Q: The target is a conserved plasmid protein from Treponema primitia.

Target sequence: MGYEIRFLDSALEDVDSIIVYLSQFYPSTPQKFLDALERCTVNLKNNPVMYALYPDNPAFRRVVLSDYLVFYKVDEEKSLVEIYRILHGSRNLSQNIPEQGSQ

Starting nanobody, numbered sequentially along the chain: QVQLQESGGGLVAAGGSLRLSCAASGNYGNLLLMGWYRQAPGKERELVASIAKSGELIYADSVKGRFTISRDNAKNTVYLAMASLKPEDTAVYYCAALVWTYRLRPDIRLSVEFYWGQGTQVTVSS

Predicted starting complex, target first:
């Protein structure tokens, strides 16, 4: 009865961009990022409320993943964790995360 | 599987030009990027230039303004036009392609797969 993880298209596009960016460093760098993301998804399957609510928009929860922030919502009716965005921590988060009450 | 075939390397005098090409065959429709890395003796393999599926271009600082990456989608080929070559550009140049597995099979572990060509030698004489 664990939760399922779903990456929204926006999050998949974020991952694509991160992998392309990280490919300019060592060839192992994109894989290290994906390993960390996979560990995050295992944690979320076991405990979807493990990470704190995002104060600026509590409709989301936030995971710190190295230099990146993972924003997700929990759909309790569907037993589903939806990953919305994966953003570099230096970015302007208010411009990239839907405000409270957004769809 | 993606297979990469490079061509265009060789010996050239400083200030000269070369054009490398890399043709991809196999399951190339899922590639996130294609590009060129290089490795000089005693050094680590480093990115030279890449072009993402989106069209985004990345160049190493050391080659900006001198090298141009381009893509011919009809031939599944990327090109590296190298101008104003310097002796420090001497290296084996490797074509590379990259995909991450979620795009292929979302039910398996998250991983990136690099595909590498065999390499082509570029030697710039002073």

A: All structures and changes in binding here are computed, and none has been checked by measurement.

Q: The first round is Y102→R + L104→F, in the binder's CDR3. Y102 rests against target F7 and L12, while L104 has no steady contact. Would this help or hurt?

A: Help, by prediction, so both edits stay. R102 keeps target L12 and forms a salt bridge with target D16, which binder R103 gives up. F104 takes over target F7. Pairing the acid while keeping the ring covered may explain the gain.

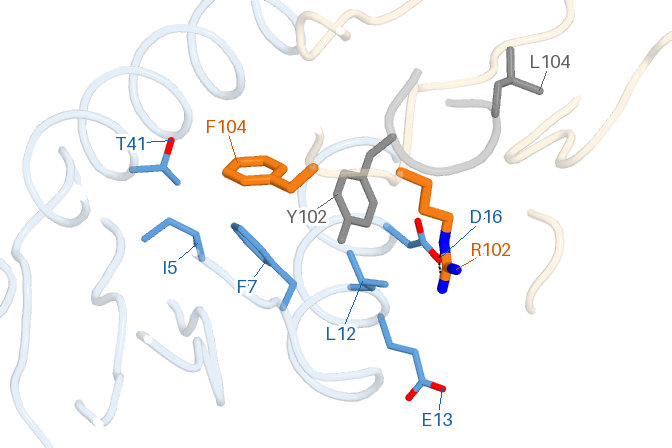
Y102→R + L104→F near target F7, L12 and D16, with old side chains gray, new ones orange and target residues blue. These views use one predicted model apiece and draw its polar contacts as dashes; some don't hold up in repeat predictions, and the text doesn't count them.

Q: Take L32→M + E56→I + F104→Y. L32, in CDR1, lies on target D16, I19 and V20; E56, in CDR2, grazes V20; F104 meets F7. Claim: this variant beats the running best. Agree or disagree?

A: Disagree; predicted binding is worse. Y104 adds target I5 and T41, but M32 keeps only D16, I56 has no steady partner, and binder W100 leaves target L12. The lost nonpolar packing may outweigh the additions.

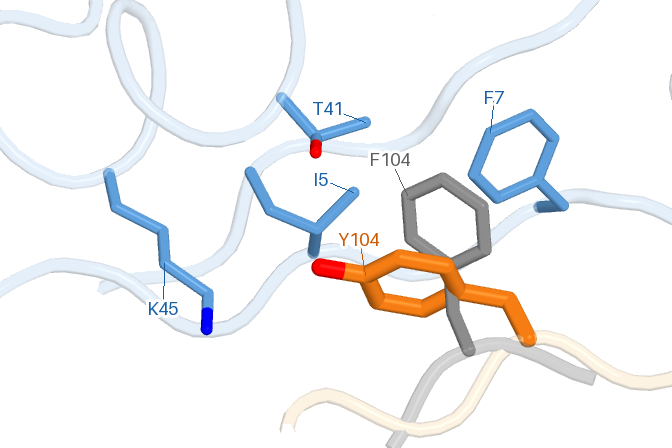
F104→Y beside target I5, F7 and T41.

Q: With L32→F + R102→P, L32 again starts on target D16, I19 and V20, and R102 on L12 and D16. Does the variant bind more tightly?

A: No; modelled binding is weaker. F32 keeps the same partners, but P102 hardly reaches target L12 and cannot make the salt bridge. Binder W100 also loses L12. Proline's missing charge and rigid backbone are plausible causes, though F32 may contribute.

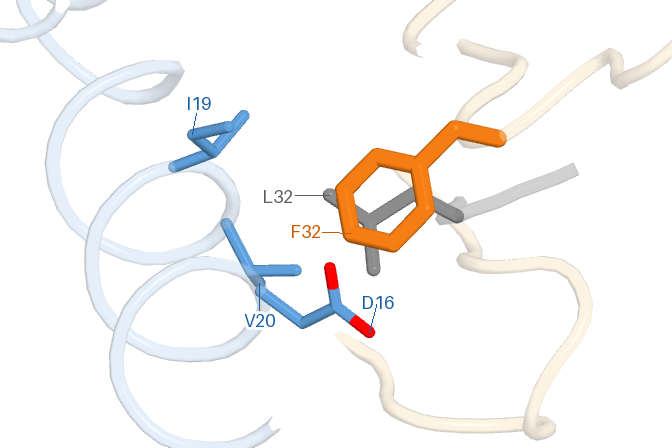
L32→F beside target D16, I19 and V20.

Q: Would A52→T + I108→T help or hurt? A52, in CDR2, sits against target V20, and I108, in CDR3, brushes target E38.

A: It is expected to hurt. T52 still meets target V20, but binder I58 loses it, and T108 finds no lasting contact. A branched, polar residue may fit poorly beside that valine, although the two edits cannot be separated.

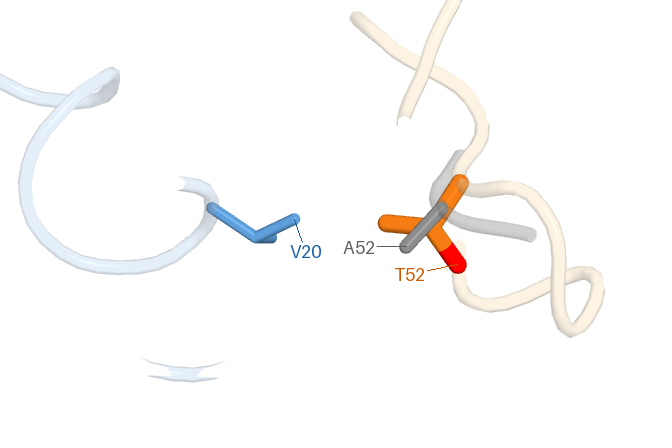
A52→T beside target V20.

Q: In CDR3, R103 now has no stable partner and F114 lies on P27, in a target loop. Claim: R103→D + F114→Y makes a better binder. Agree?

A: Agree, it is predicted to bind better, and both are kept. D103 makes no steady contact, and Y114 stays on target P27. Elsewhere, binder R105 and D107 form salt bridges with target E4 and K45, and binder I108 reaches target I5, while binder L98 and L110 each lose a contact. Perhaps the loop settles differently.

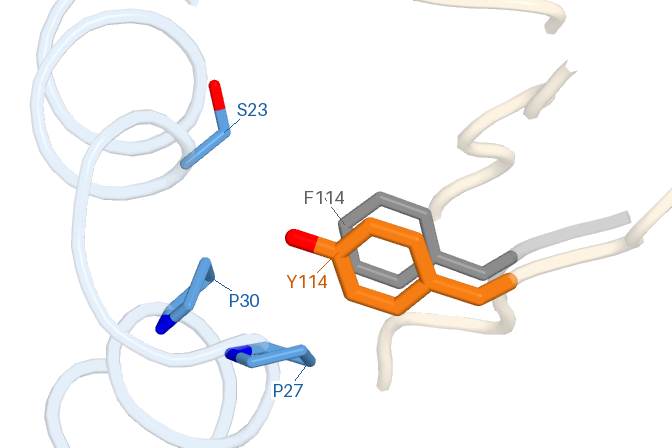
F114→Y near target S23, P27 and P30.

Q: W100, in CDR3, covers target V15, I19 and L34 and hydrogen-bonds to D16. Does W100→Y bind more tightly?

A: Yes, in the prediction, and it joins the running best. Y100 loses the hydrogen bond but keeps all three nonpolar partners. Binder L98 regains target I19, and framework W116 returns to target P27. The smaller ring may cover this patch while letting its neighbors settle closer.

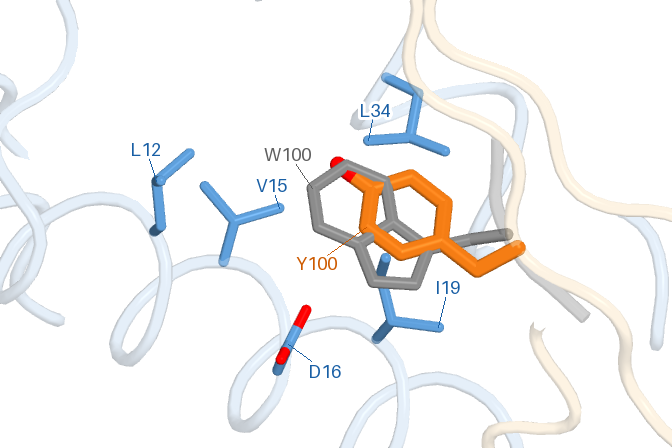
W100→Y among target V15, D16, I19 and L34.

Q: L33, in CDR1, touches V20 on a target helix. Would L33→V help or hurt?

A: The prediction is that it helps, so V33 is carried forward. It still touches target V20, and binder E56 now does too, although binder W116 slips off target P27. A shorter nonpolar side chain probably lets the surrounding residues close in.

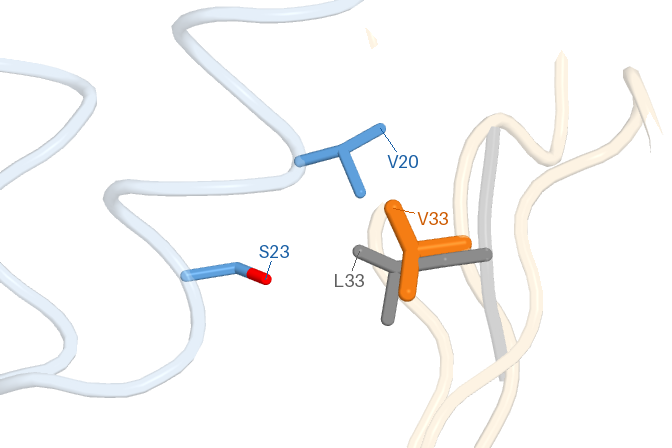
L33→V beside target V20 and S23.

Q: A52 is also against target V20. Claim: A52→L improves on the running best. Agree or disagree?

A: Disagree; computed binding is much worse. L52 touches the same valine, but binder E56 loses it and binder L98 loses target I19. The extra bulk probably holds the helix away, which would also fit the earlier threonine result.

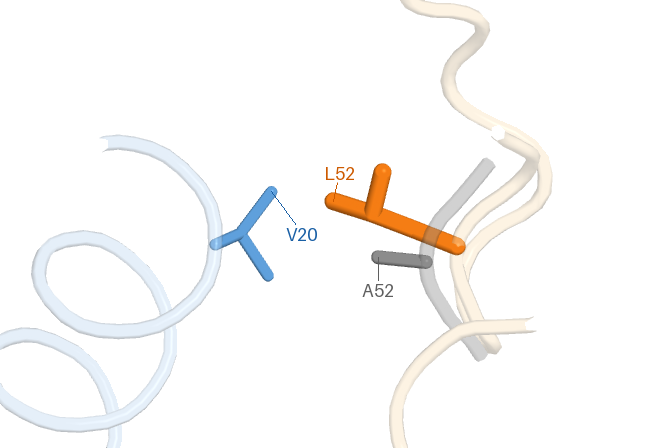
A52→L beside target V20.

Q: D107, in CDR3, is by now only just in touch with target K45. Does D107→Y bind more tightly?

A: No, predicted binding is essentially unchanged, and D107 stays. Y107 has no steady partner, and framework Y37 loses its hydrogen bond to the backbone of target S23. Neither that bond nor the marginal charge pair seems to matter much here.

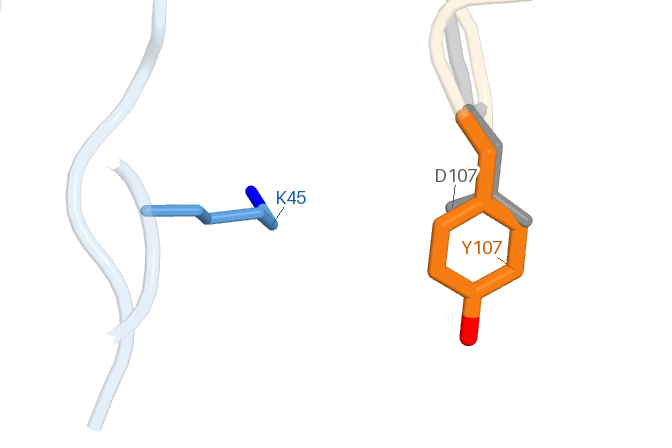
D107→Y near target K45.

Q: Would V33→E + V112→T help or hurt? V33 rests on target V20. V112, in CDR3, contacts target I19, P30 and Q31, and its backbone hydrogen-bonds to Q31.

A: Hurt, and badly, according to the prediction. E33 trades target V20 for a hydrogen bond to S23. T112 keeps I19 and the backbone bond, adds L34 and another bond to Q31, but loses P30. The new hydrogen bonds probably cannot repay the cost of putting polar groups against greasy surfaces.

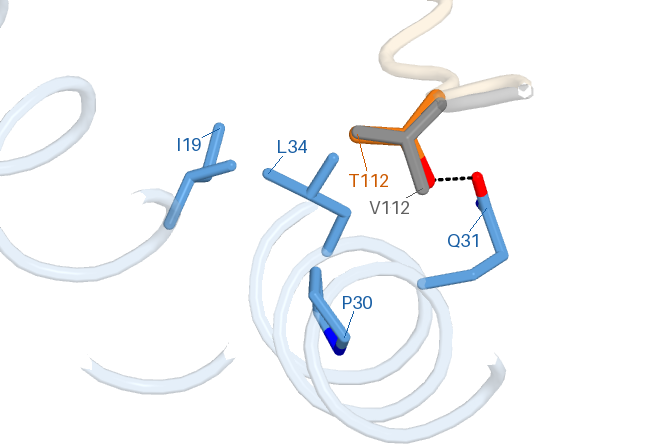
V112→T among target I19, P30, Q31 and L34.

Q: Y100 lies across target V15, I19 and L34. Claim: Y100→D is a better binder. Agree?

A: Disagree; it is modelled as worse. D100 loses all three contacts and puts a negative charge near target D16. Binder L32 and E56 also leave target V20. Losing the ring's coverage is the likely cost, perhaps with some repulsion.

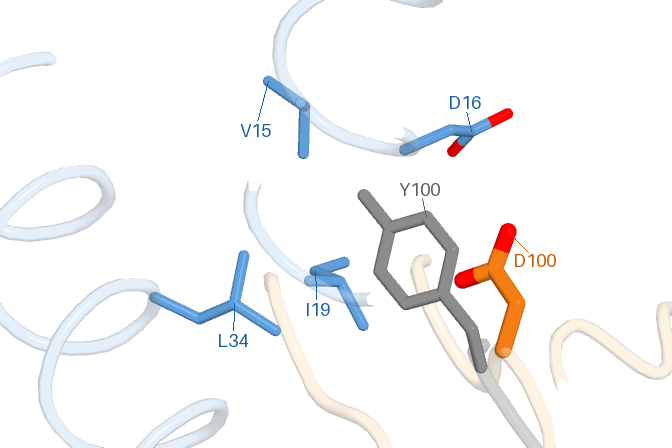
Y100→D near target V15, D16, I19 and L34.

Q: L110, in CDR3, leans on target L34 and L37, with a backbone hydrogen bond to Q31. Does L110→M tighten binding?

A: No, the predictions are about level, so leucine remains. M110 preserves those contacts and adds target E38. Either flexible nonpolar side chain seems to serve, and the backbone bond is available to both.

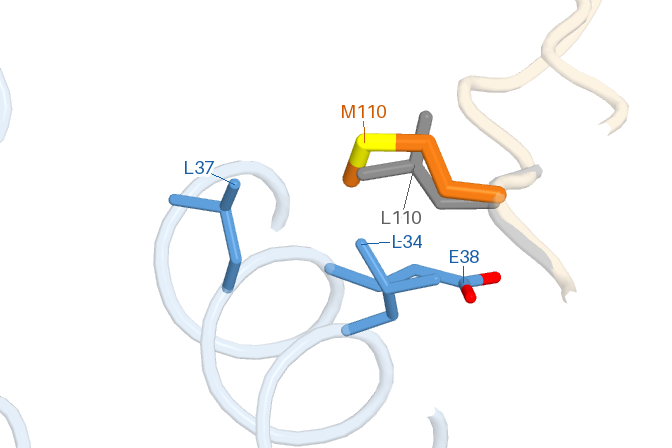
L110→M beside target L34, L37 and E38.

Q: Would Y100→N, replacing the ring on target V15, I19 and L34 with a neutral amide, help or hurt?

A: It hurts greatly in the prediction. N100 hydrogen-bonds to target D16 but abandons the nonpolar patch, and binder L32, E56 and R102 lose contacts too. Since uncharged asparagine also loses, missing aromatic bulk explains this position better than repulsion does.

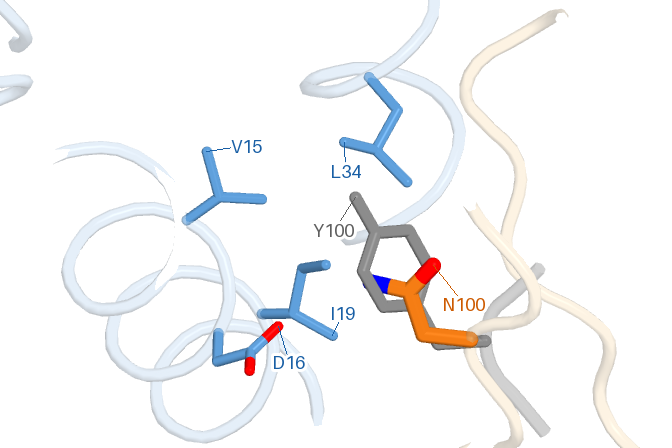
Y100→N near target V15, D16, I19 and L34.

Q: V33 touches target V20, and Y114 touches target P27. Claim: V33→I + Y114→D beats the running best. Agree or disagree?

A: Disagree; expected binding is weaker. I33 keeps target V20, but D114 leaves P27, and framework Y37 and L47 lose target S23 and Q24. Either crowding at binder position 33 or the uncovered proline could be responsible.

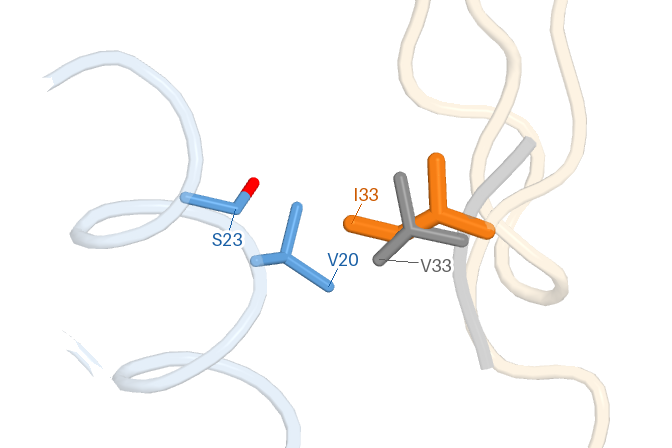
V33→I beside target V20 and S23.

Q: Consider I58→F + F104→L + S111→R. I58, in CDR2, meets target V20, F104 meets F7, and S111, in CDR3, skims Q31 and L34. Is binding tighter?

A: Yes, it is predicted to be, and all three are adopted. F58 shifts to target Q24, the restored L104 touches F7 and L12, and R111 forms a salt bridge with E38. Binder Y100 loses target V15, among other small shifts. The new charge pair and broader packing may both contribute.

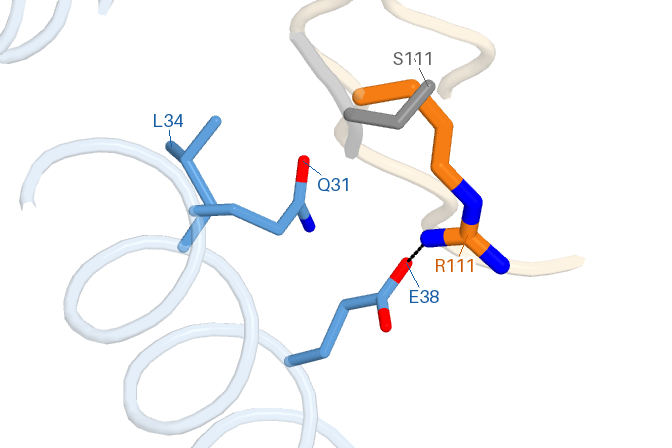
S111→R near target Q31, L34 and E38.

Q: Would L32→Y + R102→K + P106→I help or hurt? L32 lies on target I19 and V20, R102 on L12, and P106, in CDR3, grazes K45.

A: Computed binding drops sharply. Y32 swaps its nonpolar partners for target D16, with a hydrogen bond. K102 and I106 make no steady contacts, and binder R105 loses its salt bridge to target E4. Lost packing and a loop no longer braced by proline are both plausible causes.

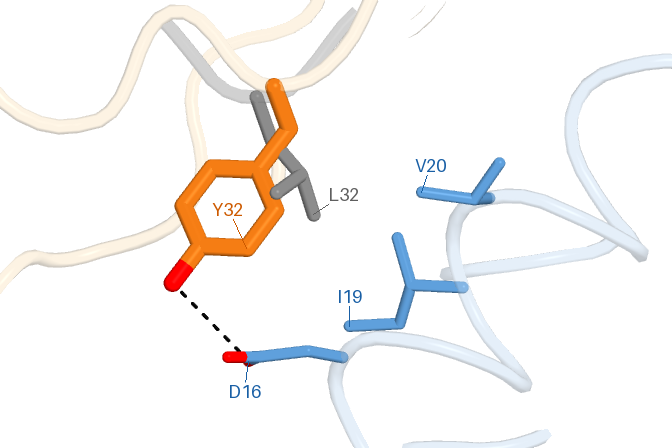
L32→Y beside target D16, I19 and V20.

Q: L98, in CDR3, sits against target I19. Claim: L98→F binds better. Agree?

A: Disagree; the prediction is far worse. F98 contacts target S23 instead, and binder V112 also loses target I19. The rigid ring probably cannot fit where leucine does and disturbs the packing nearby.

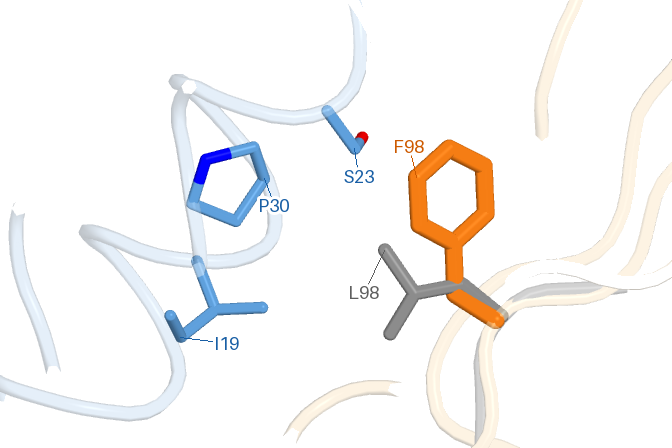
L98→F near target I19, S23 and P30.

Q: With L98 on target I19 and Y114 on target P27, does L98→M + Y114→N bind more tightly?

A: No, modelled binding is about the same, and the running best stands. M98 keeps target I19 and adds S23 and P30, though binder V112 loses I19. N114 hydrogen-bonds to the backbone of target P27. Flexible methionine may fit where a ring does not, but the two edits could be offsetting each other.

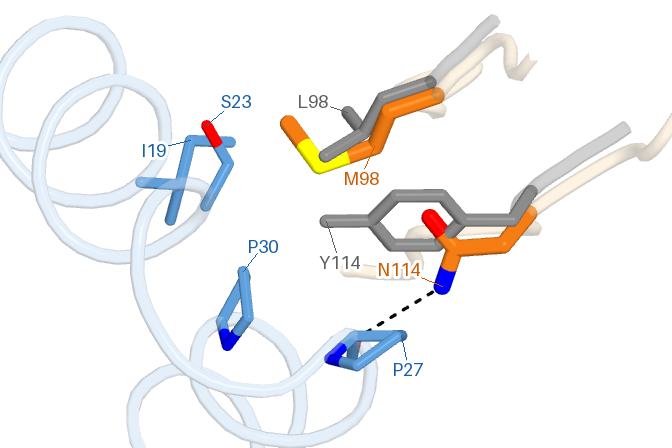
L98→M + Y114→N near target I19, S23, P27 and P30.

Q: Which design is best overall?

A: The one from the I58→F + F104→L + S111→R round, predicted to bind far better than the start, with a confidently modelled interface. It carries L33→V + I58→F + W100→Y + Y102→R + R103→D + S111→R + F114→Y.

Final sequence: QVQLQESGGGLVAAGGSLRLSCAASGNYGNLLVMGWYRQAPGKERELVASIAKSGELFYADSVKGRFTISRDNAKNTVYLAMASLKPEDTAVYYCAALVYTRDLRPDIRLRVEYYWGQGTQVTVSS

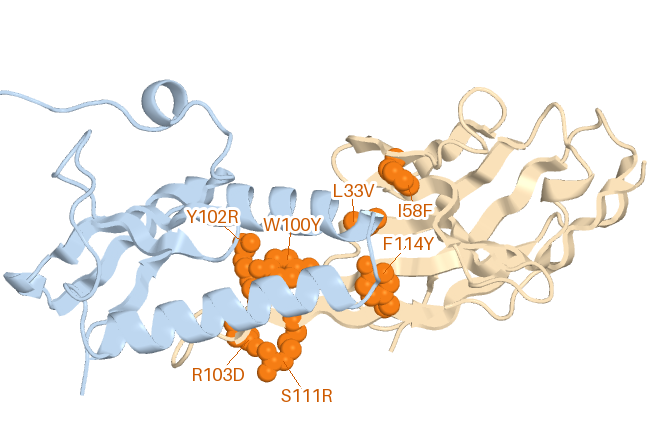
The final complex, with the target pale blue, the binder pale orange and side chains that differ from the start as orange spheres.

Q: What does this target want from a binder?

A: The predictions favor closely fitted nonpolar cover on its helices. Around target I19 and L34, that means an aromatic at binder position 100, preferably tyrosine, a flexible aliphatic at 98 and 110, and probably valine at 112. Around target V20, they favor compact V33 and A52, with L32 alongside.

In the best design, binder R102, L104 and I108 cover target L12 and F7, F58 meets target Q24, and Y114 and W116 rest on target P27. Binder R105, D107 and R111 pair with target E4, K45 and E38, though D107 appears replaceable, and the backbone of binder L110 and V112 bonds to target Q31.

The predictions argue against extra bulk at binder position 52, a rigid ring at 98, small polar residues at 100, and giving up central nonpolar packing for a hydrogen bond.